The surface this nanobody covers is a patchwork of helices and loops, with a hydrophobic center and charged residues around its rim. It belongs to a MarR family winged helix-turn-helix transcriptional regulator from Pseudomonadota.

Target: MAEHIADPEADRTLTLAGDLRVALGAVIRRLRDQANPGDLTWSQKSVLSRIEREGPATISALARAEGVRPQSMGATVSGLETAGWLHGAPDPNDGRQTVLSLTPACVDMIRA

Starting nanobody: QVQLQESGGGLVQAGGSLRLSCVASGRIGSNTAMVWFRQAPGKERKFVAAITSRGTHYAESVKGRFTISRDNAKNTVHLQMNSLKPEDTAVYYCHSMDWLRLRIYWGKGTQVTVSS

Co-folded model of the target and the binder:
């Protein structure tokens, strides 16, 4: 029972907003749980699609473009590297950064 | 859905040869790569070789010793491993990458042990 304050309509609105946030979270979790074996995460798919469209990029550039912290993007990229979608090389303009590119096998698949 | 089954692993002395096979139970299209990875104990999985409709690719550490090939009639991919070294000891995984669906599938792996 949403409880009363000086404005009952504002109280109901806050309760509905909270309920909506919970429901959306549950929907997102269910979509993730129902993914078939072998499905990439939404973050991984977004990164692959971006690199395919826009070319090689650093983790920091990807993190900015995707609206996440660099640590989260690092985990996403690591999974893609381990699975053979991406490979990294030192940035020719700043050897401390790594530039991520599609692997040669991926390029072959796209051109096919 | 693609299911993959590896075979052909075993114990071999350095300098010997093994031939790995990977049988796929689903349709493999032109936008699919078939790939071998390997994982030594306590290490990350590492790329070994890939075959696509456009050609083959190899890790530098295996070039000239390993050959990947495909038999489309049997829906099978092979990895011929010659001049084996103890550092080739690992579980070898076959996997399939599908760019159109952004999916991968892994086999269960086959153990290769190269004794010195």
């Amino acid at each position: 029972m949403a409880e009363h304050i000086a404005d009952p309509e504002a109280d109901r609105t806050l309760t509905l907003a909270g309920d909506l946030r919970v429901a959306l979270g549950a929907v997102i979790r269910r979509l993730r749980d129902q993914a078939n074996p072998g499905d990439l995460t939404w973050s991984q798919k977004s990164v692959l699609s971006r690199i395919e469209r826009e070319g090689p990029a650093t983790i920091s550039a990807l993190a900015r473009a995707e609206g996440v912290r660099p640590q989260s993007m690092g985990a996403t990229v690591s999974g893609l590297e381990t699975a053979g979608w991406l490979h990294g090389a030192p940035d020719p303009n700043d050897g401390r950064q790594t530039v991520l590119s599609l692997t040669p096998a991926c390029v072959d698949m796209i051109r096919a | 859905q693609v299911q993959l089954q590896e075979s052909g692993g075993g114990l071999v002395q350095a300098g010997g040869s093994l031939r790995l096979s990977c049988v796929a139970s689903g349709r493999i299209g032109s936008n699919t790569a078939m790939v071998w990875f390997r994982q030594a104990p306590g290490k990350e999985r590492k790329f070994v070789a890939a075959i696509t409709s456009r050609g083959t690719h190899y890790a530098e550490s295996v070039k000239g010793r390993f050959t990947i090939s495909r038999d489309n009639a049997k829906n099978t991919v092979h990895l011929q491993m010659n001049s084996l070294k103890p550092e080739d000891t690992a579980v070898y995984y076959c996997h399939s990458m599908d760019w159109l669906r952004l999916r991968i599938y892994w086999g269960k792996g086959t153990q290769v042990t190269v004794s010195s």

All structures and binding effects here are computed, and none has been tested experimentally. Each round mutates the reference, meaning the best binder so far. Numbering runs sequentially along each chain, without an antibody scheme.

Should I expect L102F+Y105K to boost binding?

Prediction: No, expect little change. In the binder's CDR3 loop, Leu102 touches target Lys45, while the larger Phe102 also reaches target Leu40 and Leu48. Lys105 gives up tyrosine's faint contact with target Pro37. The extra packing brings no clear benefit, so the starting design remains the reference.

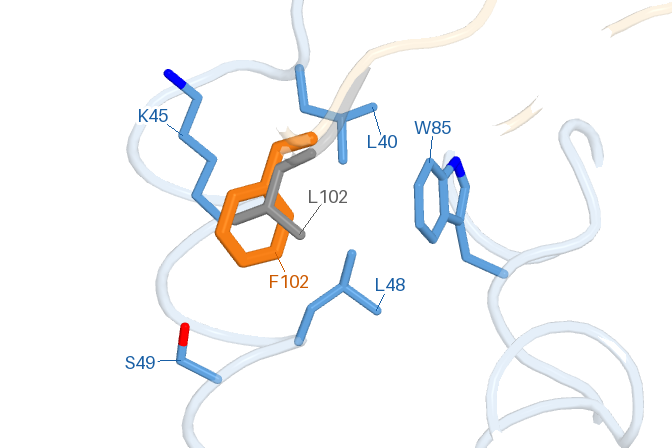
L102F, with the old side chain gray, the new one orange, and target residues including Leu40, Lys45 and Leu48 blue. Throughout, dashed lines are the polar contacts of just the one model drawn; the discussion ignores those that don't recur across predictions.

Does H57N+W99L+Y105L damage the interface?

Prediction: Yes, binding likely suffers badly. The binder's Trp99 normally nestles among target Leu48, Trp85, Met109 and Ile110, and its His57 hydrogen-bonds to target Asp108. The variant cannot be placed reliably, so lost packing is only a plausible cause.

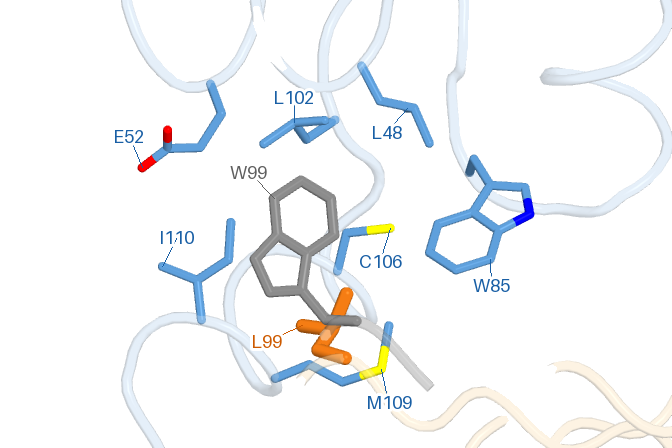
W99L overlaid on the reference pose, near target Leu48, Trp85 and Met109.

Should D98L+W99M+L102P count as a gain-of-binding variant?

Prediction: No, it loses heavily. No dependable binding arrangement emerges. Methionine lacks the broad ring of binder Trp99 and proline restricts the backbone, but the three effects cannot be separated.

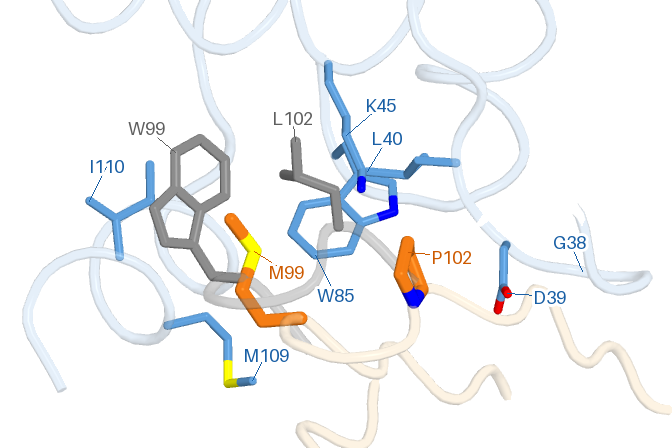
W99M and L102P beside target Lys45, Trp85 and Met109.

Is M97R+R101L bad news for binding?

Prediction: Yes, very bad news. Binder Met97 rests against target Gly84, Trp85 and Met109, whereas binder Arg101 has no steady partner. Burying a charge at position 97 is the likelier problem, though the variant's placement is uncertain.

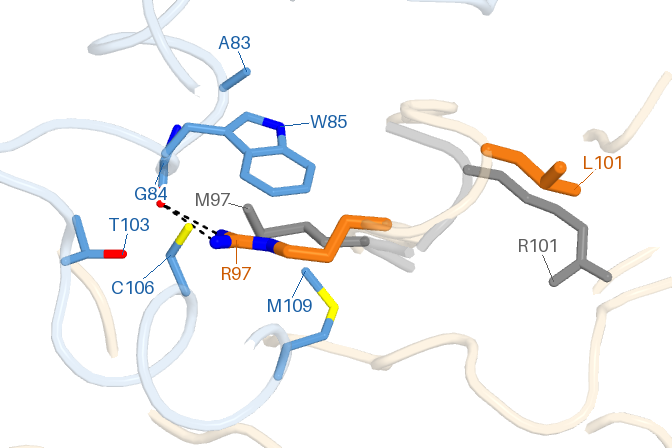
M97R and R101L with target Gly84, Trp85 and Met109.

I only have budget for improvements. Does M97L+I104S qualify?

Prediction: It qualifies, with a large rise in binding. Leu97 keeps methionine's target partners. Ser104 retains the backbone hydrogen bond to target Gly38, but touches target Trp85 where isoleucine touched Ala83. The more compact side chains may let the loop settle better, although neither is tested alone. This becomes the reference.

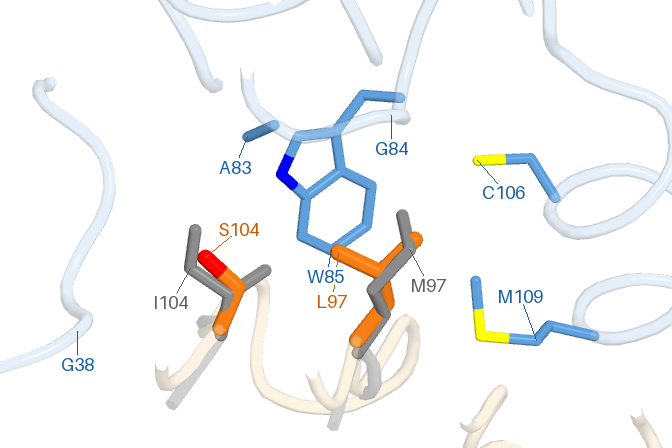
M97L and I104S near target Gly38, Ala83, Trp85 and Met109.

What would you expect G55R+S104F to do to binding?

Prediction: Probably weaken it greatly. Arg55 adds a salt bridge to target Asp108, and Phe104 spreads across target Leu40, Ala83 and Trp85. However, binder Phe37, Arg103 and Tyr105 each lose a contact, suggesting that the added bulk displaces other parts of the interface.

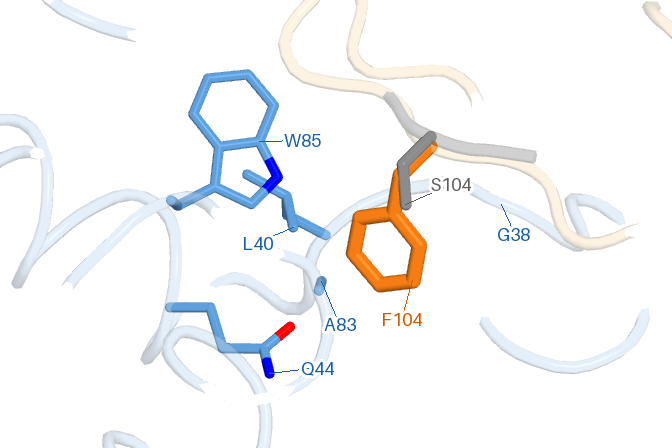
S104F beside target Leu40, Ala83 and Trp85.

Can I expect a boost from R54I+L102F?

Prediction: No, expect about the same binding. Ile54 removes a positive charge near target Arg111 but also loses that contact. Phe102 again adds packing against target Leu40 and Leu48. The reference is unchanged.

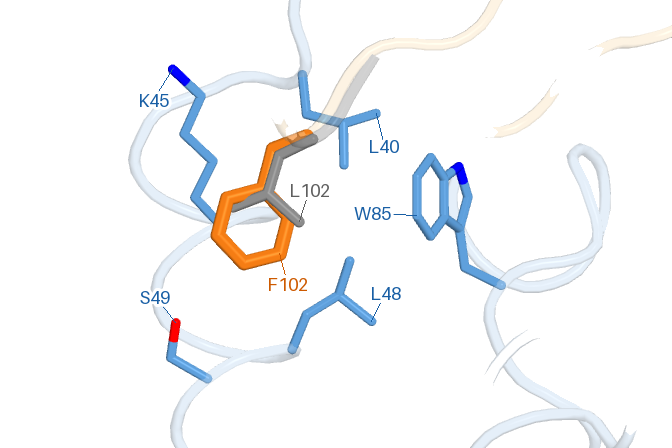
L102F with target Leu40, Lys45 and Leu48.

Would T32P+L97P harm the interface?

Prediction: Yes, binding likely suffers severely. Binder Thr32 only grazes target Met109, while Leu97 lies against the hydrophobic center. Prolines could distort both binder loops, but there is no trustworthy pose to confirm it.

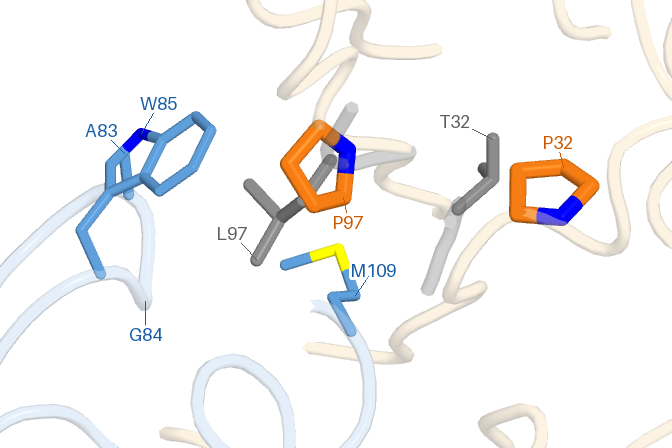
L97P and T32P overlaid on the reference pose, near target Trp85 and Met109.

Is R54D+H57M+W99Q a gain-of-binding variant?

Prediction: No, it loses a great deal. The complex is unresolved, leaving several suspects. Gln99 replaces a large aromatic with a polar group, Met57 gives up histidine's hydrogen bonding, and Asp54 could repel target Asp108.

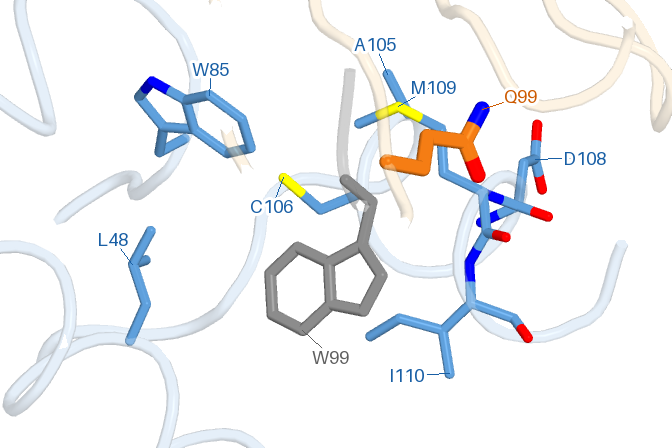
W99Q overlaid on the reference pose, near target Leu48, Trp85 and Ile110.

Does L97M+D98S+L102P spell bad news?

Prediction: No, neither good nor bad. Met97 and Ser98 keep their predecessors' contacts. Pro102, lacking a backbone NH, loses the hydrogen bond to target Leu40 but picks up target Trp85. The reference stays. Methionine's uneventful return hints that Ser104 mattered in the earlier gain, though the accompanying mutations blur the comparison.

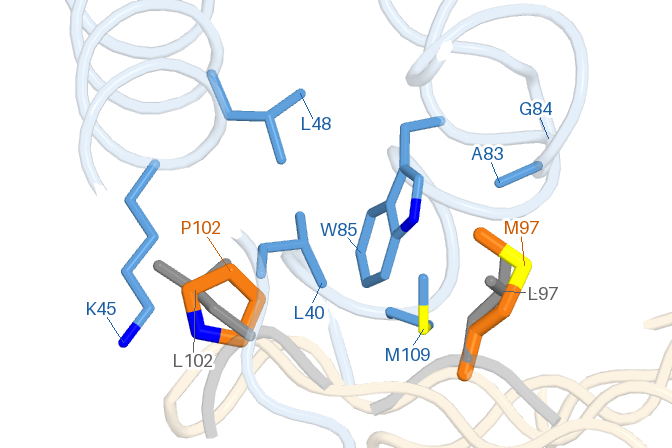
L102P and L97M near target Leu40, Lys45, Trp85 and Met109.

If I can only afford stronger binders, does A33M+H95R+L97F qualify?

Prediction: It doesn't; binding drops sharply. Binder Ala33 and Leu97 both touch target Met109, and binder His95 hydrogen-bonds to the backbone of target Ala83. Enlarging all three may overcrowd the site, although no reliable complex is available to inspect.

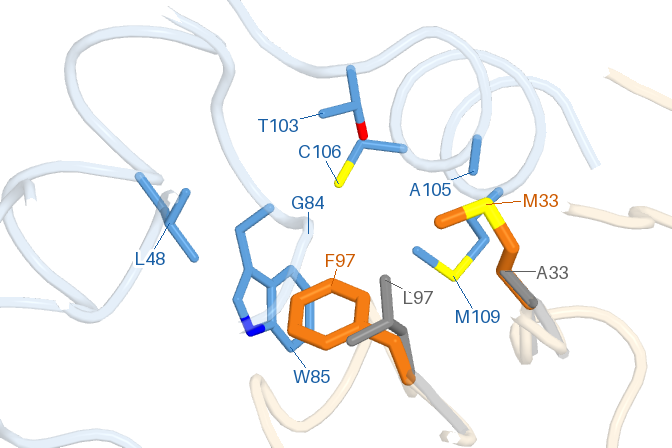
L97F and A33M overlaid on the reference pose, near target Gly84, Trp85 and Met109.

What should S53R+R54I+L102F do to binding strength?

Prediction: Probably strengthen it. Arg53 rests against target Ala112, which serine only brushes. Ile54 contacts target Asp108, Arg111 and Ala112, and Phe102 covers target Leu40, Lys45 and Leu48. Since R54I+L102F alone is neutral, S53R makes the difference in this combination, perhaps through its longer reach. All three mutations enter the reference.

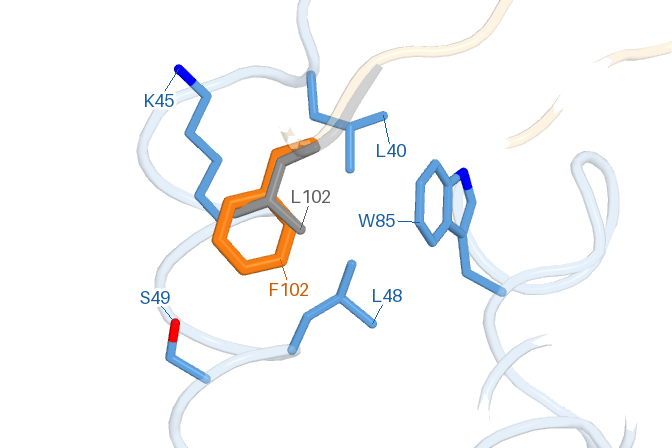
L102F among target Leu40, Lys45 and Leu48.

Should I expect G55H+D98I+F102Y to lift binding?

Prediction: No, expect a steep decline. His55 gains a hydrogen bond to target Asp108, and Ile98 stays peripheral. Tyr102 packs like phenylalanine but loses the backbone bond to target Leu40, while binder Asn31 and Arg103 also shed contacts. Losing that bond is tolerated in L97M+D98S+L102P, so it seems an incomplete explanation.

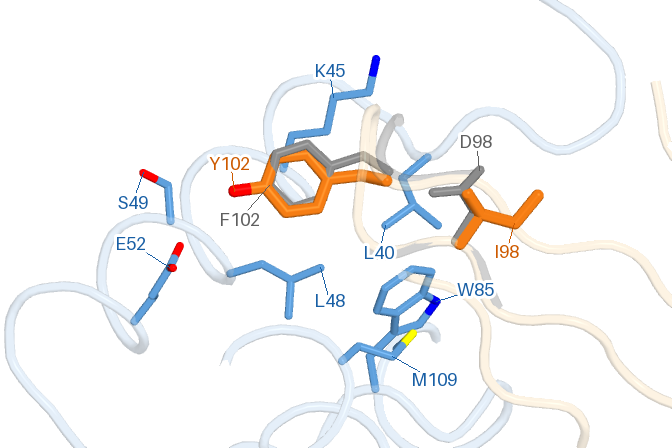
F102Y and D98I near target Leu40, Leu48, Trp85 and Met109.

Can you tell me whether H57T+F102W damages the interface?

Prediction: Yes, binding likely suffers greatly. Thr57 may be too short to reach target Asp108 as histidine does, and Trp102 may be too large for phenylalanine's spot. Without a credible pose, both remain guesses.

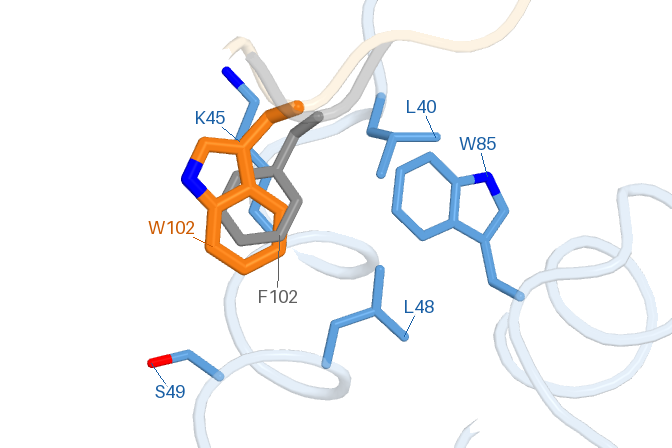
F102W beside target Leu40, Lys45 and Leu48.

Should T32V+L97S be considered a gain for binding?

Prediction: No, it is a large loss. Binder Leu97 sits against target Trp85 and Met109, which a small polar serine would probably cover poorly. The variant's position is uncertain, and Val32 may contribute too.

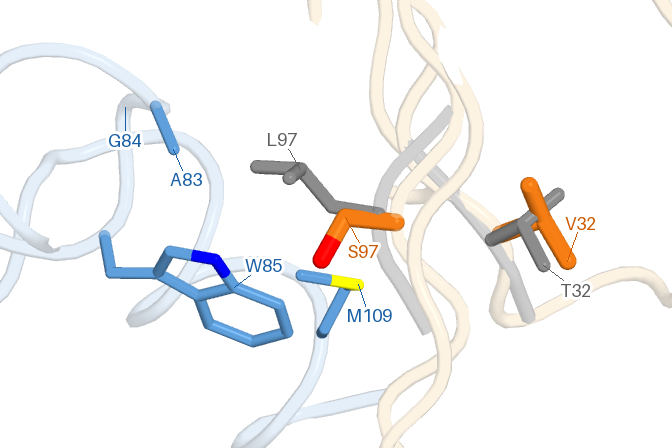
L97S and T32V overlaid on the reference pose, near target Trp85 and Met109.

May I ask whether H95L+D98M+W99F is bad news?

Prediction: Yes, binding is far weaker. Leu95 cannot make histidine's side-chain hydrogen bond to target Ala83, and Phe99 may underfill tryptophan's pocket. No convincing complex forms to distinguish these possibilities.

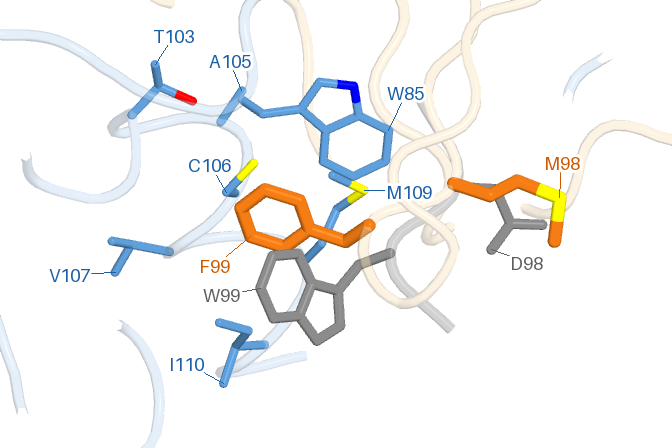
W99F and D98M overlaid on the reference pose, near target Trp85, Cys106 and Met109.

My budget covers only gains. Does T52Y+F102P+Y105H qualify?

Prediction: It doesn't; binding falls a long way. Binder Thr52 fits against target Ala105 and hydrogen-bonds to target Asp108, where tyrosine may be too bulky. Pro102 removes aromatic packing, but is tolerated in an earlier round. With the pose in doubt, the cause stays open.

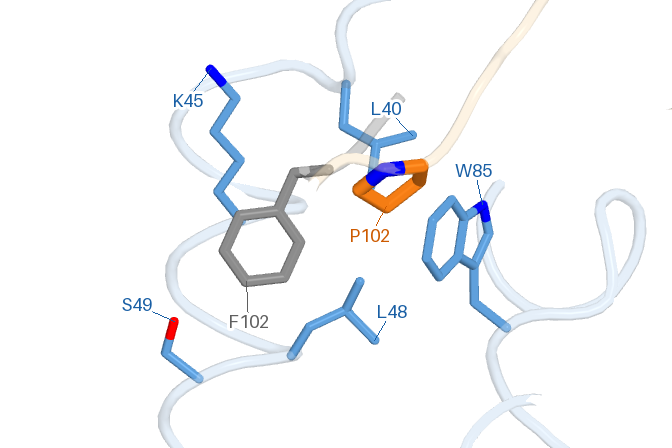
F102P overlaid on the reference pose, near target Leu40, Lys45 and Leu48.

The best design overall carries S53R+R54I+M97L+L102F+I104S. It is predicted to bind far better than the start, with a confidently modeled interface.

Best design: QVQLQESGGGLVQAGGSLRLSCVASGRIGSNTAMVWFRQAPGKERKFVAAITRIGTHYAESVKGRFTISRDNAKNTVHLQMNSLKPEDTAVYYCHSLDWLRFRSYWGKGTQVTVSS

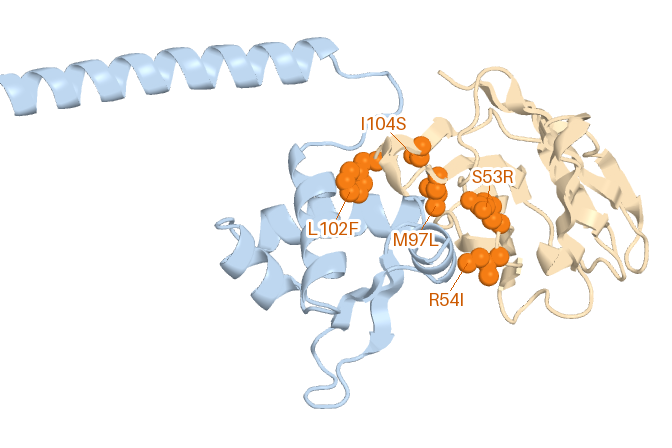
The whole complex, with the target pale blue, the binder pale orange and the mutated side chains as orange spheres.

So what does this target want? The predictions favor a hydrophobic core from CDR3: tryptophan at binder position 99, among target Leu48, Trp85, Met109 and Ile110, with leucine or methionine at 97. Beside it, they favor a small residue such as serine at binder 104, whose backbone bonds to target Gly38. Binder 102 accepts leucine or phenylalanine.

At the rim, the favored design keeps hydrogen bonds from binder Thr52 and His57 to target Asp108 and from binder His95 to target Ala83, plus a salt bridge from binder Arg103 to target Asp39. Arginine at binder 53 helps alongside Ile54 and Phe102.

The warnings all come from combined mutations, but the predictions argue against replacing binder Trp99, His57 or His95, putting charged, polar, aromatic or proline residues at 97, and adding bulk at 55 or 104, even when it creates new contacts.